# Editing a minibinder against a TusE/DsrC/DsvC family sulfur relay protein

The target is a TusE/DsrC/DsvC family sulfur relay protein from Desulfococcus.

Target sequence: MATIEFKGKEFDVDEDGFITDYKQWNQEWVEYVKEQEGIDELTDEHHLVVKVLQEYYEKNGIAPMVRVLSKLTKMKLKHIYELFPSGPGKGACKMAGLPKPTGCV

Starting binder: GQEDDEEEDMRMQYEYFKENANSKRKYFRDQRKLARSLPPEEAREMLRKLRNNIRMFREWEREMRAFERRQNQ

A model of the two together, with the target as the first chain:
Amino acid sequence: MATIEFKGKEFDVDEDGFITDYKQWNQEWVEYVKEQEGIDELTDEHHLVVKVLQEYYEKNGIAPMVRVLSKLTKMKLKHIYELFPSGPGKGACKMAGLPKPTGCV
Amino acid sequence: GQEDDEEEDMRMQYEYFKENANSKRKYFRDQRKLARSLPPEEAREMLRKLRNNIRMFREWEREMRAFERRQNQ
């Protein structure tokens, strides 16, 4: 358990760098993960993936499986990896502020 | 073409499934165990959500096994 500070905001993270308190999620966290992923610019498609993940998590208490994420976003898995080099779990779910995907993605 | 893209997507989903399925099965087992130690109201809600997630996982599992069988023909 550790704390990350980025641009004046603090985030409690687990040993793999996932937020442990979803309520801490904000735009600074999005920018922090963008830099960690090496993403040059966040596009509307990036924001759509994050929004879909957050809405699903808020409703269901768990991140969607990759099959479900792909269906909801209308994106093939290859495209999700193009947007998030670390993939739907370590990339997209992390940026969305969801907990480590041990049971979802 | 489009048919090749769909086949590639299924292969990528299959590889993802293989890498993550055991971890997900362990998660489901651990969640059932945790529910036994929770107050009744919390346990019921947790198990309701878990049941839905297990159902969706079983659907995905069936799809991936069907894909695997097609690859062996």

All structures and binding changes described here are computed, and none has been checked by experiment.

## Round 1

What does Q13M+S23I do in the binder's first helix, where Q13 grazes target R67, S70 and L77, and S23 grazes target T102?

Prediction: The modelled interface improves, and both edits are carried forward. M13 packs against target R67 and L77, and binder Y16 also reaches L77, while I23 makes no lasting contact. Methionine's flexible, nonpolar chain probably suits this patch, though neither edit is tested alone.

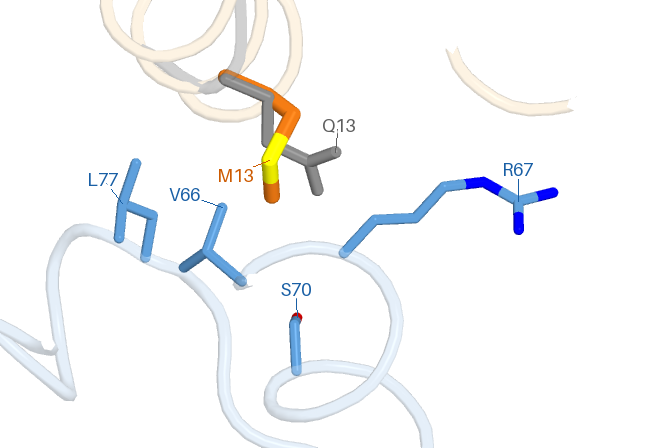
Q13M beside target V66, R67, S70 and L77, with the old side chain gray, the new one orange and target residues blue. Only one of the repeated predictions is pictured each time, with dashes for its possible hydrogen bonds; the discussion ignores those that don't recur across predictions.

## Round 2

How does E6H+Y27H fare, given that binder E6 forms a salt bridge with target K76 and binder Y27 rests on target I62 and T102?

Prediction: It ranks far lower than the best design so far and has no reliable pose. Removing the charge opposite K76 may contribute, but there are no contacts to confirm this.

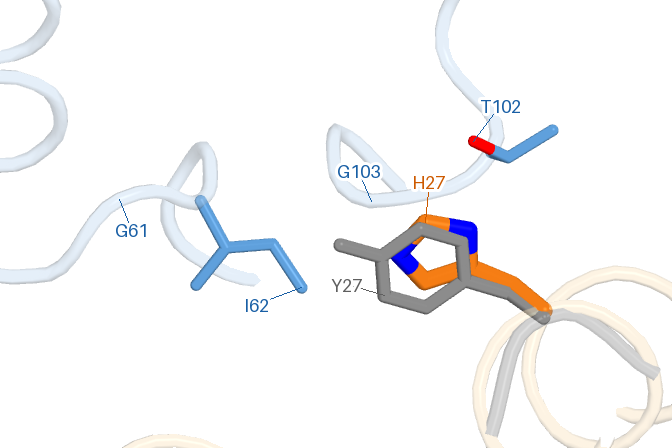
Y27H overlaid on the earlier pose, near target G61, I62, T102 and G103.

## Round 3

What about E6K+K24R? Binder E6 pairs with target K76, while binder K24 lies against target M65 and V105 and hydrogen-bonds to the G103 backbone.

Prediction: The variant is predicted to bind worse. K6 only brushes K76, R24 keeps just V105, and binder N20 loses V105. Like charges at K76 and the lost backbone bond are both plausible costs.

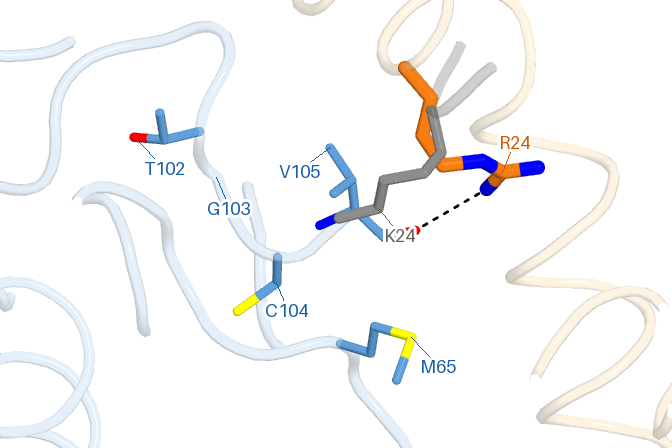
K24R with target M65, T102, G103, C104 and V105.

## Round 4

What follows from E6D+K49A+F57L? Binder E6 pairs with target K76, and on the second helix K49 and F57 touch target N60 and M65, respectively.

Prediction: The effect is negative. All the shorter side chains keep their partners, and binder N53 and M56 gain contacts with target Y56 and V68, so the contacts do not explain the drop.

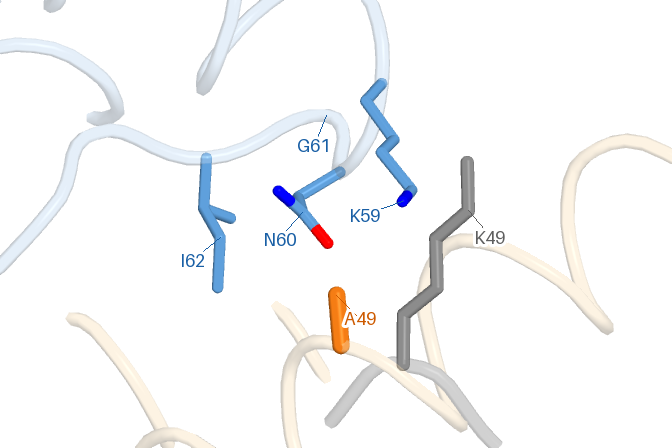
K49A with target K59, N60, G61 and I62.

## Round 5

How does M13Q+E59Q+E63H compare? Binder M13 packs on target R67 and L77, E59 skims R67, and E63 forms a salt bridge with it.

Prediction: The modelled interface deteriorates sharply, and the pose shifts. Q13 touches only lightly, Q59 and H63 hold no stable contact, and binder Y16 leaves target L77. Losing nonpolar packing and negative charge around R67 together is the likely cause.

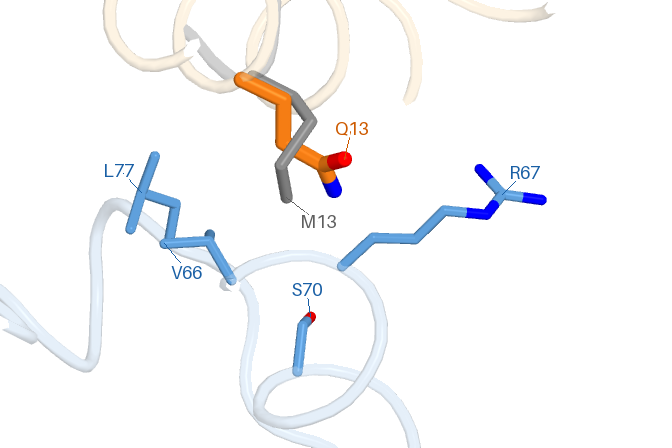
M13Q with target V66, R67, S70 and L77.

## Round 6

What happens with Y27F+K49Y, where binder Y27 sits on target I62 and T102, and binder K49 on target N60?

Prediction: This design is inferior by the score. F27 keeps I62 and trades T102 for P101, while Y49 packs on target K59 and N60 and hydrogen-bonds to the K59 backbone. These added contacts leave the decline unexplained.

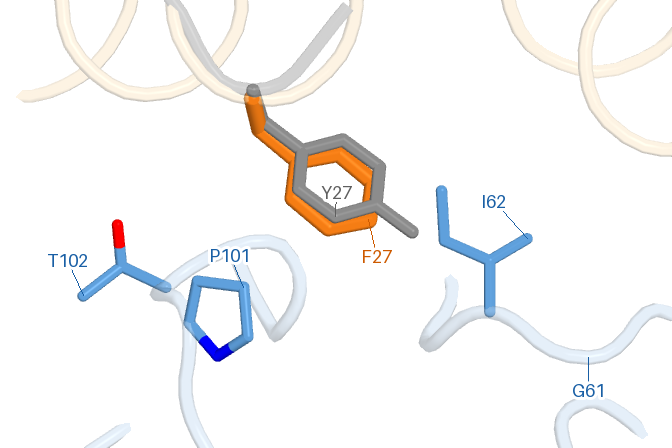
Y27F with target G61, I62, P101 and T102.

## Round 7

What does E8K+W60Y+E63W bring? Binder E8 and E63 form salt bridges with target K78 and R67, respectively, and binder W60 covers target M65, V66 and R67.

Prediction: It ranks much lower, with no trustworthy pose. Stripping acidic residues from a positively charged surface may be responsible, but the edits cannot be separated.

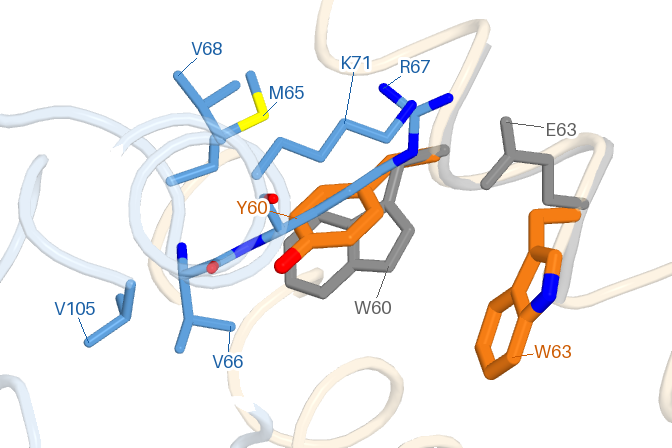
W60Y+E63W overlaid on the earlier pose, near target M65, V66, R67, V68, K71 and V105.

## Round 8

How does M56V+F57H+E59L fare in the second helix? Binder M56 grazes target Y56, M65 and V68, F57 packs on M65, and E59 skims R67.

Prediction: The effect is strongly negative, and no dependable pose emerges. The modest original contacts do not explain this, although valine's low helix propensity could play a part.

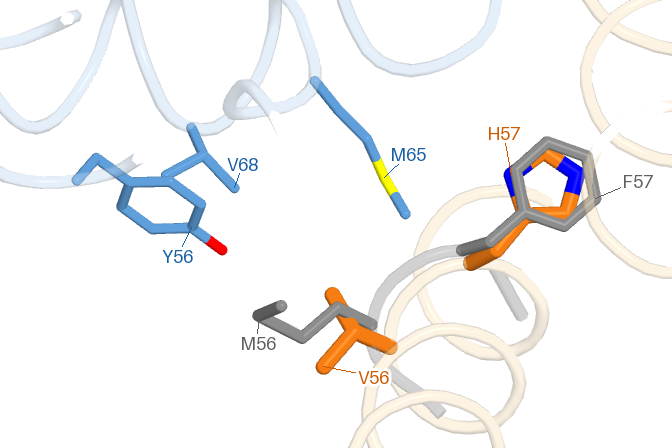
M56V+F57H overlaid on the earlier pose, near target Y56, M65 and V68.

## Round 9

What comes of D5W+D9E? Binder D5 brushes target K76, while binder D9 packs on K76 and hydrogen-bonds to the target's L77 backbone.

Prediction: It is predicted to bind far worse. Yet W5 packs on K76, and E9 touches K76 and L77 and bonds to the backbone of target L77 and K78. The contacts offer no explanation for the loss.

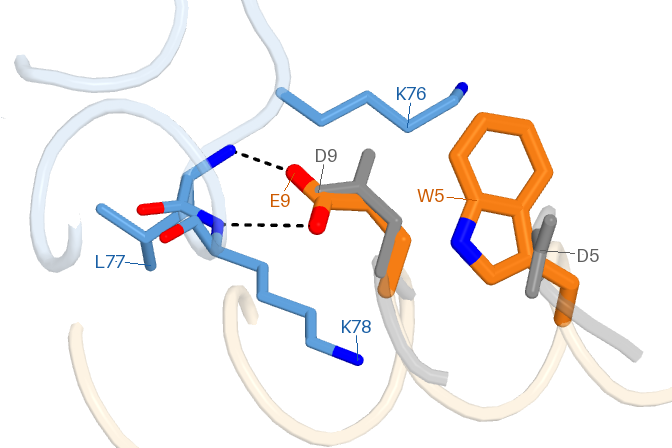
D5W+D9E with target K76, L77 and K78.

## Round 10

What about K24E+F28Y? Binder K24 contacts target M65, V105 and the G103 backbone, and binder F28 lightly touches M65.

Prediction: The ranking is essentially unchanged, and the edits are not kept. E24 packs on target G103 and C104 and bonds to the C104 backbone, while Y28 still only grazes M65. One backbone bond may substitute for another despite the reversed charge.

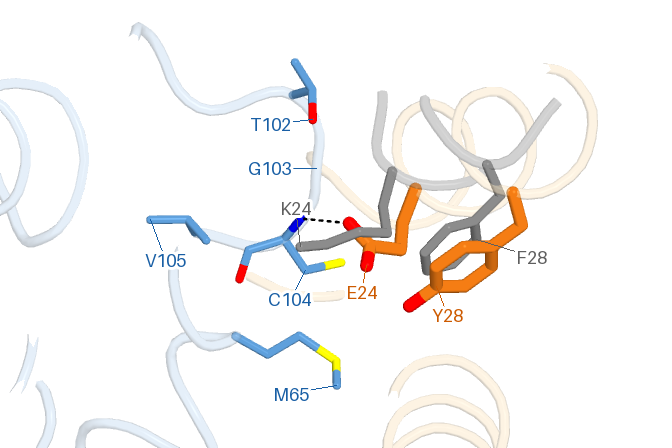
K24E+F28Y with target M65, T102, G103, C104 and V105.

## Round 11

How does Y27H+W60E+E63V compare? Binder Y27 rests on target I62 and T102, W60 covers target M65, V66 and R67, and E63 pairs with R67.

Prediction: It is superior by the score and becomes the best design so far. H27 packs on I62 and P101 of the target and hydrogen-bonds to the P101 backbone. E60 touches M65 and takes over the R67 salt bridge, while V63 packs against R67.

Binder Y16 and N53 gain bonds to the backbone of target G89 and N60, respectively, and binder F28 meets I62. The bridge from binder E8 to target K78 disappears, as does the packing of Y16 on L77 and F57 on M65. Relocated charge and new backbone bonds probably outweigh these losses, though no edit earns sole credit. Y27H also appeared in round 2, so its companions evidently matter.

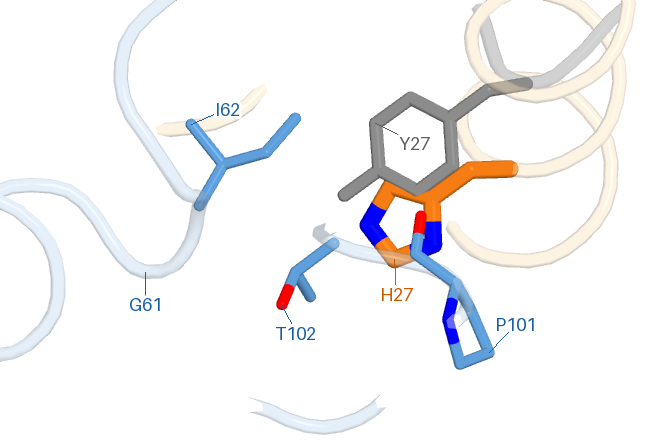
Y27H with target G61, I62, P101 and T102.

## Round 12

What does M13W+Y16W+K24Q do? Binder M13 packs on target R67 and L77. Binder Y16 lies on target V66, P88 and V105 and bonds to the G89 and C104 backbone. Binder K24 touches target I62 and V105 and bonds to the A63 and G103 backbone.

Prediction: The modelled interface deteriorates greatly. W13 keeps its partners, but W16 packs only on V66 and C104, and Q24 makes just glancing contact. The backbone bonds from both positions vanish, along with binder E6's salt bridge, perhaps because the bulky rings disturb the fit.

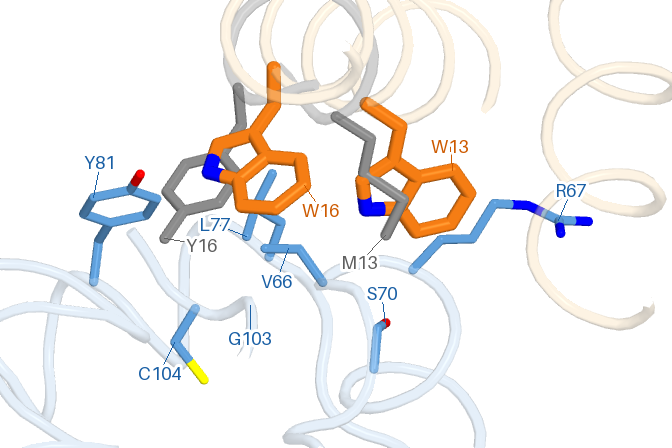
M13W+Y16W with target V66, R67, S70, L77, Y81, G103 and C104.

## Round 13

What follows from D5H+H27Y+E60A? Binder D5 brushes target K76, H27 holds target I62 and P101, and E60 touches target M65 and pairs with R67.

Prediction: This variant ranks far lower. H5 has no lasting contact, and Y27 keeps its packing but bonds to the backbone of target G61 instead of P101. A60 scarcely reaches M65. The salt bridges to target R67 and K76 are both gone, a likely source of the decline.

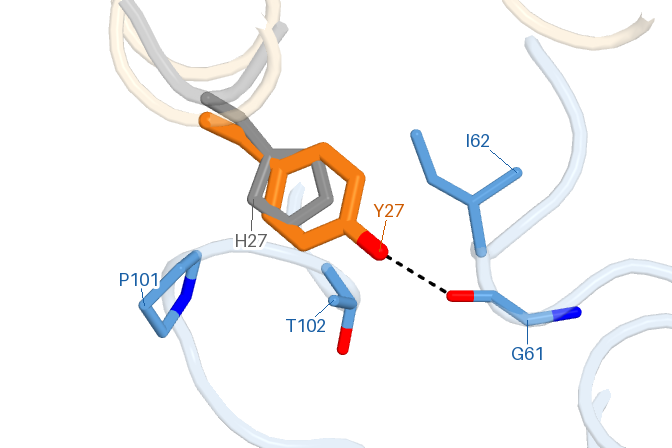
H27Y with target G61, I62, P101 and T102.

## Round 14

How does Y16F+F28I+E60L fare? Binder Y16 sits among target V66, P88 and V105 and bonds to nearby backbone, F28 touches target I62, and E60 pairs with target R67.

Prediction: It is predicted to bind much worse, and its pose is uncertain. Phenylalanine lacks tyrosine's hydroxyl and leucine cannot form a salt bridge, so lost polar anchors are a plausible cause.

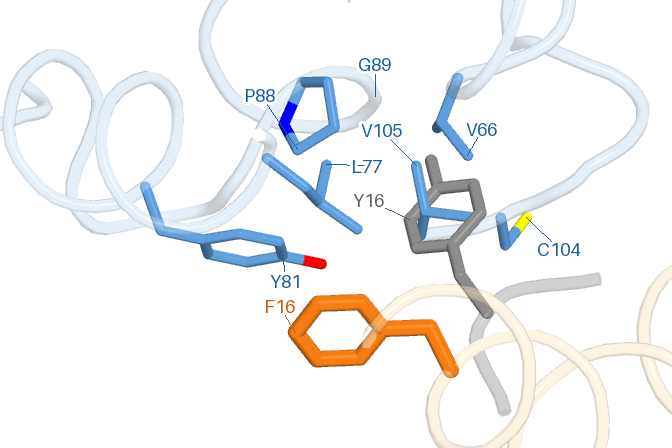
Y16F with target V66, L77, Y81, P88, G89, C104 and V105.

## Round 15

What about Y16T+F17Y+K49M? Binder Y16 occupies the site around target V66, P88 and V105, F17 has no stable contact, and K49 skims target E58, K59 and N60.

Prediction: The effect is negative. Y17 and M49 pack on target M65 and N60, respectively, but T16 retains only V66 and V105. Threonine is probably too short to replace tyrosine's backbone bonds. Binder E6 and H27 also lose their links to target K76 and P101.

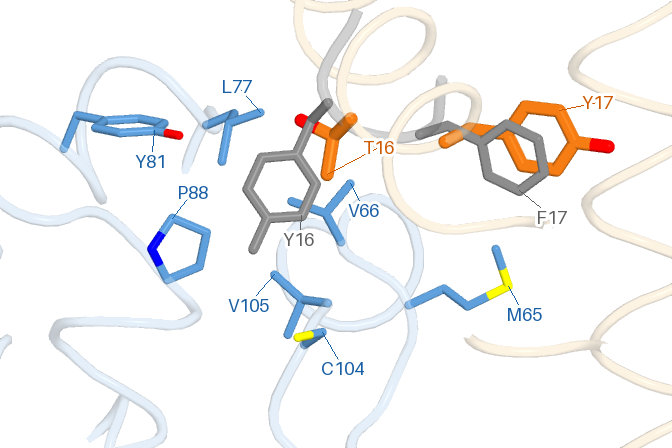
Y16T+F17Y with target M65, V66, L77, Y81, P88, C104 and V105.

## Round 16

What happens with K18Q+K24Y? Binder K18 makes no lasting contact, while binder K24 touches target I62 and V105 and bonds to the A63 and G103 backbone.

Prediction: It ranks about level and is not carried forward. Q18 likewise stays clear of the target. Y24 packs on target I62 and M65 and keeps the A63 bond, while binder Y16 loses its bond to target C104. Ring packing may offset the lost bonds.

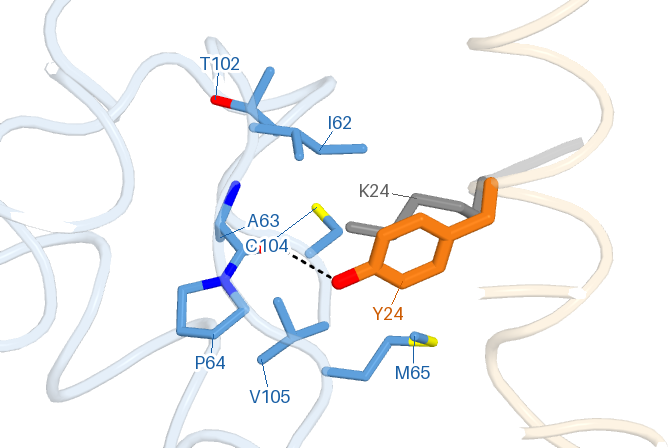
K24Y with target I62, A63, P64, M65, T102, C104 and V105.

## Round 17

How does Y16V+H27N+M64Q compare? Binder Y16 bonds to the backbone of target G89 and C104, H27 to that of target P101, and M64 grazes target R67.

Prediction: It is far inferior by the score and lacks a reliable pose. Removing both rings probably sacrifices packing and backbone bonds together.

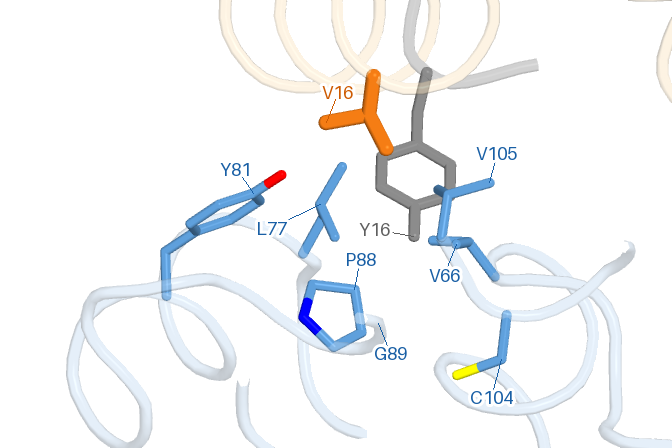
Y16V with target V66, L77, Y81, P88, G89, C104 and V105.

## What the predictions favor

The best design overall comes from round 11 and carries Q13M+S23I+Y27H+W60E+E63V. It ranks far above the start, with a confidently modelled interface.

Final binder: GQEDDEEEDMRMMYEYFKENANIKRKHFRDQRKLARSLPPEEAREMLRKLRNNIRMFREEERVMRAFERRQNQ

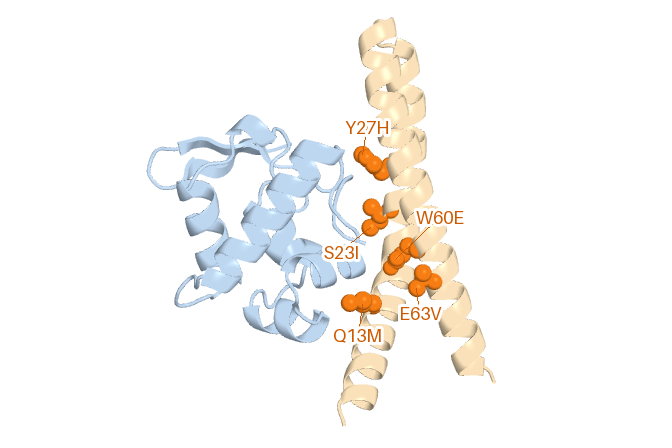
The final complex, with the target pale blue, the binder pale orange and side chains that differ from the start as orange spheres.

Because every round combines edits, preferences at single positions are inferences. On the binder's first helix, the predictions favor nonpolar M12 and M13 against target L77, and a tyrosine at 16 that both packs and hydrogen-bonds to target backbone. Every variant replacing Y16 ranks lower. Binder H27 and F28 cover target I62, with H27 also bonding to P101. Position 24 appears more tolerant, accepting glutamate or tyrosine in variants that keep a backbone bond.

The target's basic residues favor acidic partners: binder E6 and D9 near K76, and E60 at R67, with V63 packing alongside. The predictions argue against removing these charges without a replacement, changing the ring at 16, or adding bulk merely to gain contacts.